The starting design is a 63-residue minibinder that lays two helices against a largely helical surface of its target, an HTH hxlR-type domain-containing protein from Ktedonobacterales.

Target sequence: MLELIADKWTALIFALLERQPTRFNELQRAIDGISHKVLTQTLRNLEQRGIVQRKITPTNPPAVEYSLSPLGITLIPLMAMLRQWAEEHMEEVEQARLVYGEKEEKIYG

Starting design: MSKKEKKELRKFVRELAFGFLSLFIVEKFLEDGVAKTPEEAEEMADSTAEEVADAPMEILDAQ

The predicted pose of the binder on its target:
């Protein structure tokens, strides 16, 4: 349950960084409802997986920005294919949900 | 890329795919009237995304 929420935060962060390198506070403002703690943990996880990197911009004062790593960039076309798949199959997804709803919720543990 | 690295990347891609699909499906369920409230839409979309997440992964594996 909490892991599922973390996956949604990860998806939003990825989409934002796909567009441009972004500072922490800018990410937090762009993602409605994300806490400082959750954003920190999600960015750390992405760094540890090698998907996101931090850059220190030589400004005065220095700025820290997050961006997709070279590995993270390779995922952009894969995510585009997922979006296309979802758009093409949305009717089937909705129909599957209606059938599932008719079959009562399962209580299996 | 080693087999271990491919396995970890595939796991991450599955997690990312779930997040993306869930968010996309929430909007569609509300637009199409399948769900009546945002809370209902979110729960239904999460359940649906988990059930269908393997299909997008099969497409990615074919690449």
């Amino acid at each position: 349950m909490l892991e599922l929420i973390a996956d949604k935060w990860t998806a939003l962060i990825f989409a934002l960084l796909e567009r441009q390198p972004t500072r922490f506070n800018e990410l937090q403002r762009a993602i409605d409802g994300i806490s400082h703690k959750v954003l920190t943990q999600t960015l750390r996880n992405l760094e540890q997986r090698g998907i996101v990197q931090r850059k220190i911009t030589p400004t005065n004062p220095p700025a820290v920005e997050y961006s997709l790593s070279p590995l993270g960039i390779t995922l952009i076309p894969l995510m585009a294919m997922l979006r296309q798949w979802a758009e093409e199959h949305m009717e089937e997804v909705e129909q599957a949900r209606l059938v599932y709803g008719e079959k009562e919720e399962k209580i299996y543990g | 890329m080693s087999k271990k690295e491919k396995k970890e990347l595939r796991k991450f891609v599955r997690e990312l795919a779930f997040g993306f699909l869930s968010l996309f499906i929430v909007e569609k369920f509300l637009e199409d009237g399948v769900a009546k409230t945002p809370e209902e839409a979110e729960e239904m979309a999460d359940s649906t995304a988990e059930e269908v997440a393997d299909a997008p992964m099969e497409i990615l594996d074919a690449q």

The binder's first helix supplies most of the interface, running from Phe12, near target Leu46 and Ile51, to Phe29, near target Glu94 and Arg97. Its second helix reaches target residues including Lys8, Leu82 and Trp85. All structures and outcomes here are computed predictions, and none is confirmed by experiment. Each trial mutates the baseline, meaning the best design so far, and is compared with it.

What does Met44Ser do in the binder's second helix?

It is predicted to weaken binding, and the starting design remains the baseline. Met44 rests against target Arg97, whose long side chain a serine may be too short to reach. The variant cannot be placed reliably on the target, so this explanation is tentative.

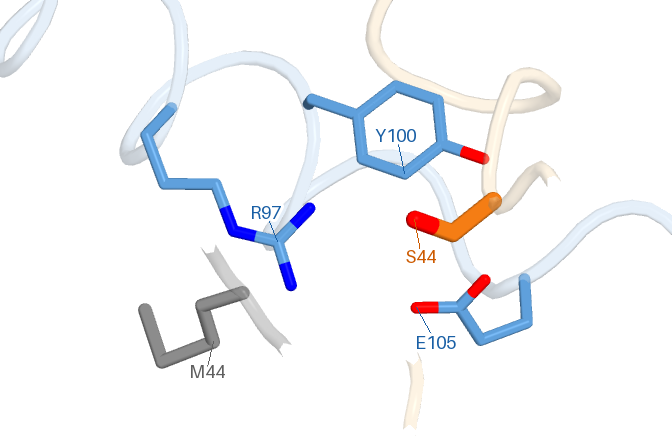
Met44Ser, laid onto the earlier design's pose near target Arg97, Tyr100 and Glu105, with the old side chain gray, the new one orange and target residues blue. Only one of the repeated predictions is pictured each time, with dashes for its possible hydrogen bonds; the discussion ignores those that don't recur across predictions.

How does the pair Phe29Leu/Glu50Asp fare?

Predicted binding is about the same, and neither mutation is kept. Phe29 lies against target Glu94 and Arg97, whereas leucine only grazes Met90 and Glu94. Shortening binder Glu50 removes a faint contact with target Leu4, and binder Ala55 leaves target Trp85. These losses do not explain the unchanged outcome.

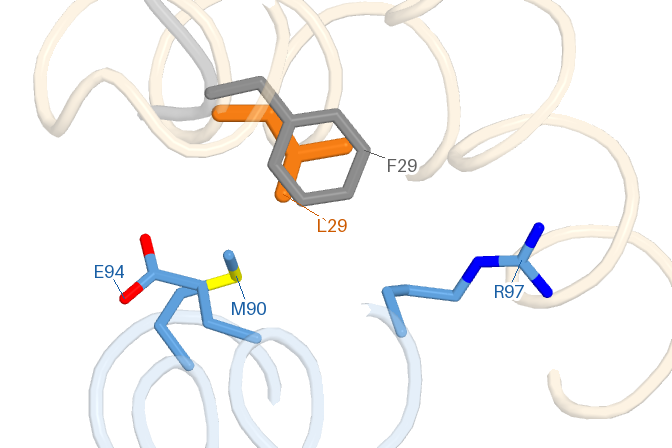
Phe29Leu beside target Met90, Glu94 and Arg97.

What happens with Ile25Phe in the first helix?

The modelled interaction gets much stronger, and this variant becomes the baseline. Isoleucine meets target Met90, while phenylalanine reaches both Met90 and Val93, so the larger ring probably covers this hydrophobic patch more fully. Elsewhere, binder Val13 gains a contact with target Leu78, and binder Ala55 loses its contact with Trp85.

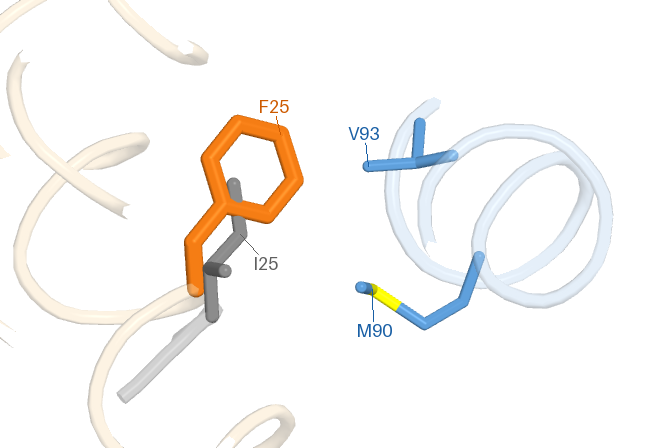
Ile25Phe beside target Met90 and Val93.

What follows from reversing a charge with Glu42Lys?

The variant is a far poorer predicted binder and is dropped. Glu42, in the binder's second helix, forms a salt bridge with target Lys8. Lysine puts two positive charges close together, probably turning attraction into repulsion. Binder Phe18 also loses contact with target Asp7.

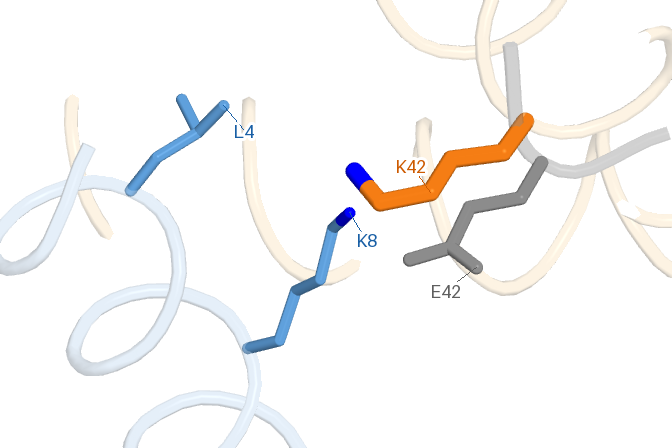
Glu42Lys with target Leu4 and Lys8.

How does the design respond to Gly19Pro?

The predicted effect is strongly negative, so glycine stays. Gly19 sits within the binder's first helix, just brushing target Asp7, Lys8 and Ala11. Proline adds bulk and cannot donate a backbone hydrogen bond, so it may crowd the target or distort the helix. The variant's placement is too uncertain to tell.

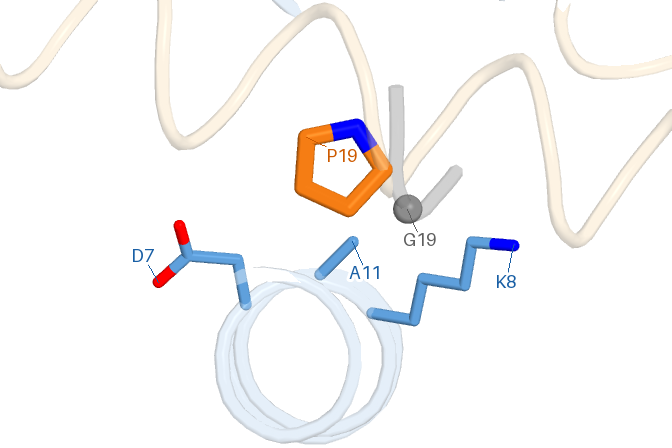
Gly19Pro near target Asp7, Lys8 and Ala11.

What is the effect of Phe20Leu/Asp46Val?

Together they are predicted to impair binding greatly, and both are discarded. Phe20 contacts target Met79, Leu82 and Arg83, whereas leucine meets Ala11 and Met79. Binder position 46 trades a salt bridge with target Lys8 for nonpolar contact with Leu4 and Ile5. Other contacts form near the target's N terminus, but binder Val13 and Phe18 lose target Leu78 and Leu4, respectively. The missing ring, the missing salt bridge or both could be responsible.

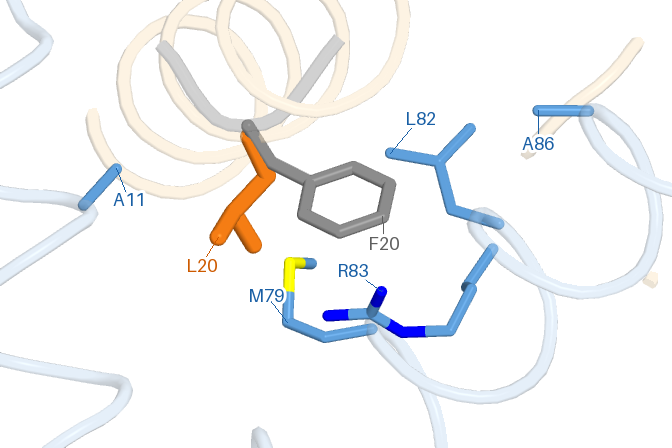
Phe20Leu among target Ala11, Met79, Leu82, Arg83 and Ala86.

What does Glu15Asn do in the first helix?

The modelled interaction gets much weaker, and the baseline stands. Glu15 lies near the like charge of target Asp7 but forms a salt bridge with target Arg49. The shorter, neutral asparagine keeps only the Asp7 contact, suggesting that the bridge is worth more than any relief from repulsion. Binder Phe12, Val13 and Phe20 also lose target Leu75, Leu78 and Leu82, respectively.

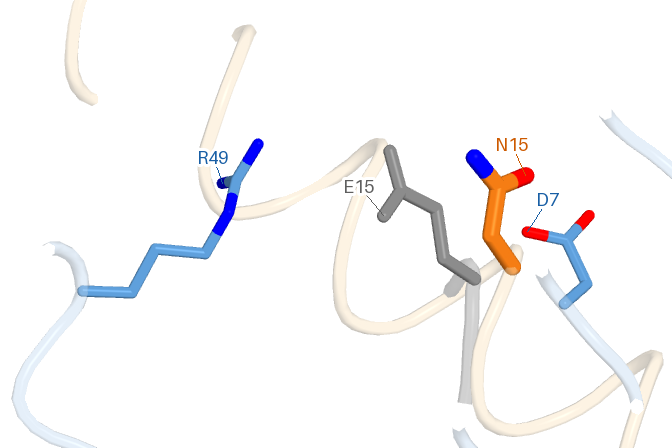
Glu15Asn with target Asp7 and Arg49.

What comes of Pro56Phe in the second helix?

It makes a far better predicted binder and is carried forward. In the baseline, proline touches target Leu82. Phenylalanine spans both Leu78 and Leu82, and binder Leu60 also settles against Leu78. The ring plausibly suits these hydrophobic leucines, and removing proline may also steady the helix.

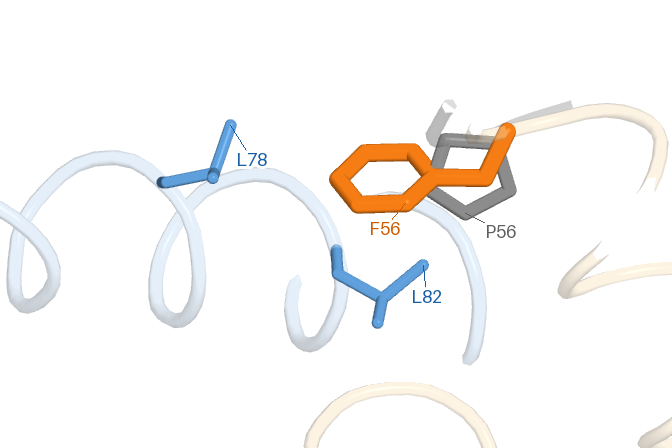
Pro56Phe beside target Leu78 and Leu82.

How does Lys28Arg compare with the baseline?

Predicted binding hardly moves, so lysine is retained. Both side chains are long and positively charged, and both lean on target Met90, which may make them interchangeable here. Binder Val13 loses its contact with target Leu78 at no evident cost.

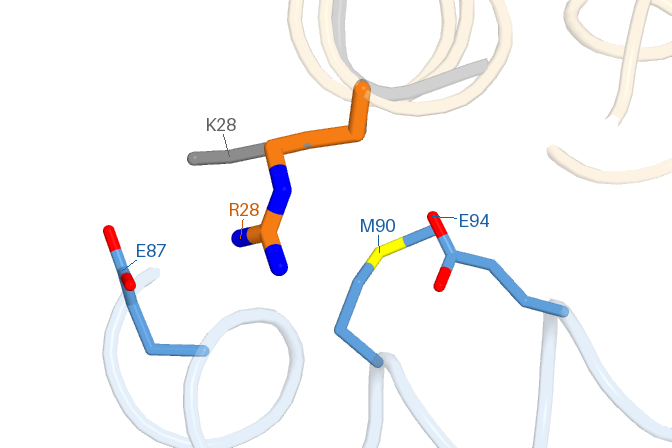
Lys28Arg near target Glu87, Met90 and Glu94.

Where does Phe12Gln leave the design?

It is predicted to weaken binding sharply and is not kept. Phe12 nestles among target Thr10, Leu46, Arg49, Ile51 and Leu75. Glutamine retains only Arg49 and Ile51, and binder Leu16 loses target Ala11. A new hydrogen bond from Gln12 and a salt bridge from binder Glu8, both to target Arg49, apparently cannot replace a ring in this mostly nonpolar pocket.

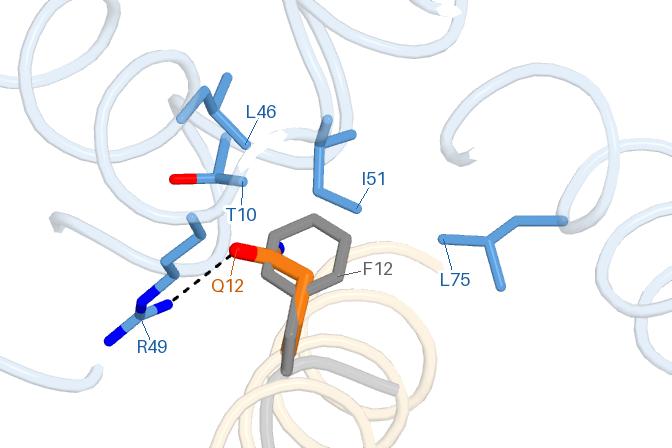
Phe12Gln among target Thr10, Leu46, Arg49, Ile51 and Leu75.

What happens when the first helix carries Phe18Met/Val26Glu?

The predicted effect is positive, and both mutations join the baseline. Methionine keeps the contact Phe18 makes with target Leu4 but gives up Asp7. Val26 has no consistent partner on the target, while glutamate lightly touches target Lys8 and may add some charge attraction. Binder Asp46 also gains contact with target Leu4. Because the mutations arrive together, neither can take the credit alone.

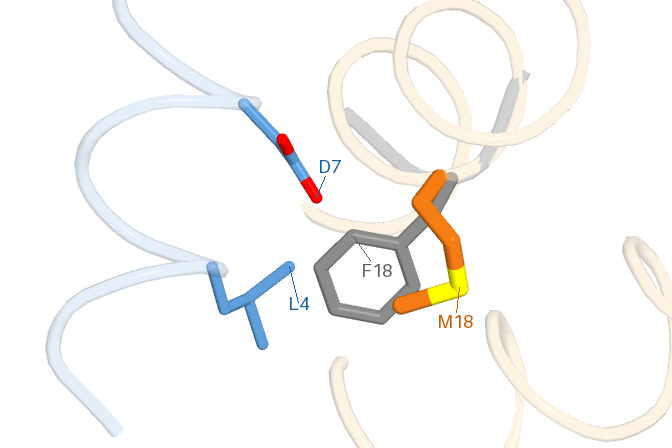
Phe18Met beside target Leu4 and Asp7.

How does Phe24Leu turn out?

This variant is a much poorer predicted binder, so phenylalanine stays. The ring lies across target Ala86, Glu87 and Met90, a stretch that leucine, though also hydrophobic, may be too small to cover. No dependable binding arrangement emerges for the variant, leaving its contacts unknown.

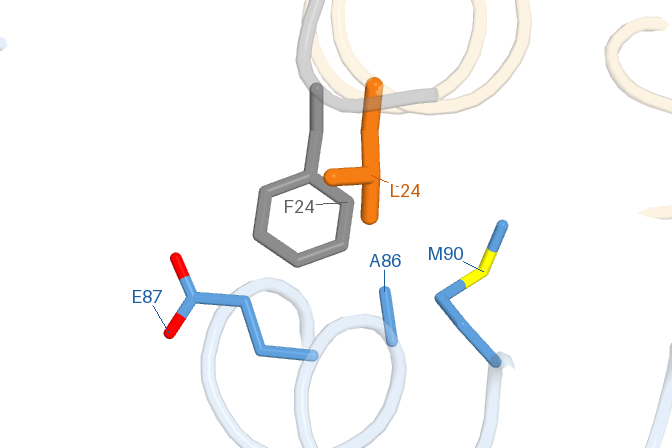
Phe24Leu near target Ala86, Glu87 and Met90.

What does the charge reversal Lys11Glu bring?

The predicted effect is roughly neutral, and the baseline is unchanged. Either side chain only skims target Arg49. Glutamate could in principle attract that arginine, but no salt bridge forms, perhaps because the position is too peripheral.

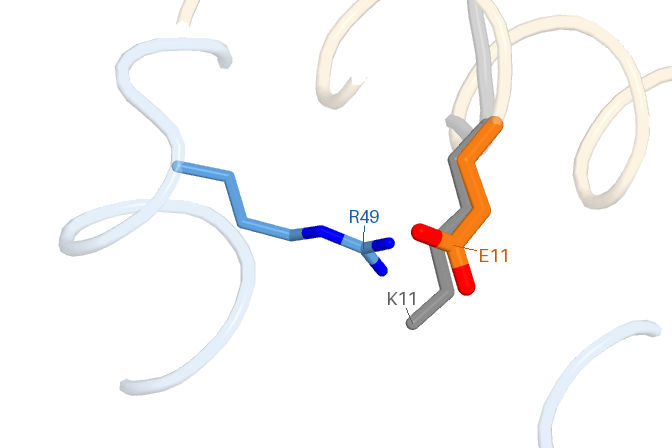
Lys11Glu near target Arg49.

What does Glu15Asn do on the present baseline?

It is again predicted to impair binding, plainly though less severely than before, and is set aside. Asparagine once more keeps the contact with target Asp7 and forfeits the salt bridge to Arg49. This time binder Leu9 also loses target Leu75. A setback in both backgrounds supports the inference that the bridge matters.

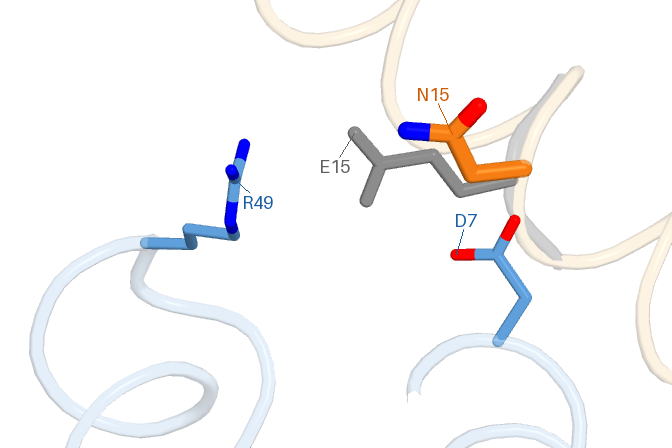
Glu15Asn beside target Asp7 and Arg49.

What results from Met18Trp?

The modelled interaction is about as strong as before, and methionine remains. Tryptophan extends this position's contacts from target Leu4 to Asp7 and Lys8 as well, while binder Asp46 loses Leu4. The changes may offset one another, so touching more of the target need not be an advantage.

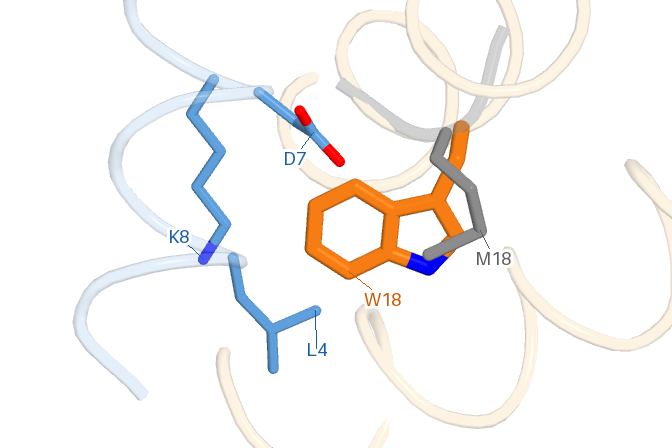
Met18Trp with target Leu4, Asp7 and Lys8.

How does Leu23Phe affect the design?

The modelled interaction gets weaker, so leucine is kept. Both side chains contact target Lys8 and Leu12. Binder Glu26 gains a salt bridge with target Lys8, while binder Lys11 comes close to the like charge of target Arg49. These mixed changes offer no clear explanation, though the rigid ring may fit less comfortably.

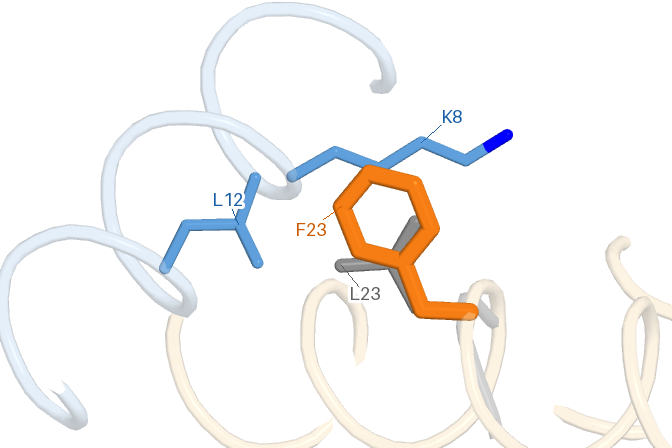
Leu23Phe beside target Lys8 and Leu12.

Which design comes out best overall?

It is the variant carrying Phe18Met/Ile25Phe/Val26Glu/Pro56Phe, a far better predicted binder than the starting design, with a confidently modelled interface.

Final design: MSKKEKKELRKFVRELAMGFLSLFFEEKFLEDGVAKTPEEAEEMADSTAEEVADAFMEILDAQ

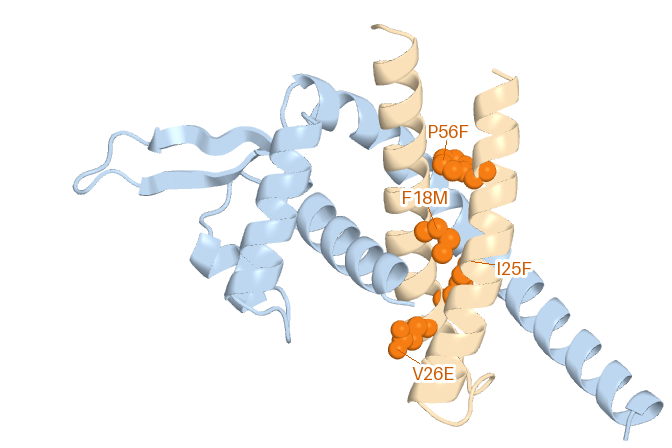
The whole final complex, with the target pale blue, the binder pale orange and the side chains that differ from the start as orange spheres.

What does this target want from a binder?

The predictions favor aromatic rings on its hydrophobic patches: binder Phe12 in the pocket by target Leu46, Ile51 and Leu75, binder Phe24 and Phe25 around target Met90, and binder Phe56 across target Leu78 and Leu82. They also favor acidic partners for its basic residues, with binder Glu15 facing target Arg49 and binder Glu42 facing target Lys8. In the binder, Phe20 with Asp46, and Met18 with Glu26, are supported only as pairs, while positions 11, 18 and 28 tolerate the single substitutions tried.

The predictions disfavor shrinking binder Phe12, Phe24 or Met44 to the residues tried, neutralizing position 15, placing a positive charge at 42 and putting proline at 19. Extra bulk is not favored everywhere either: position 23 does better with leucine than with phenylalanine.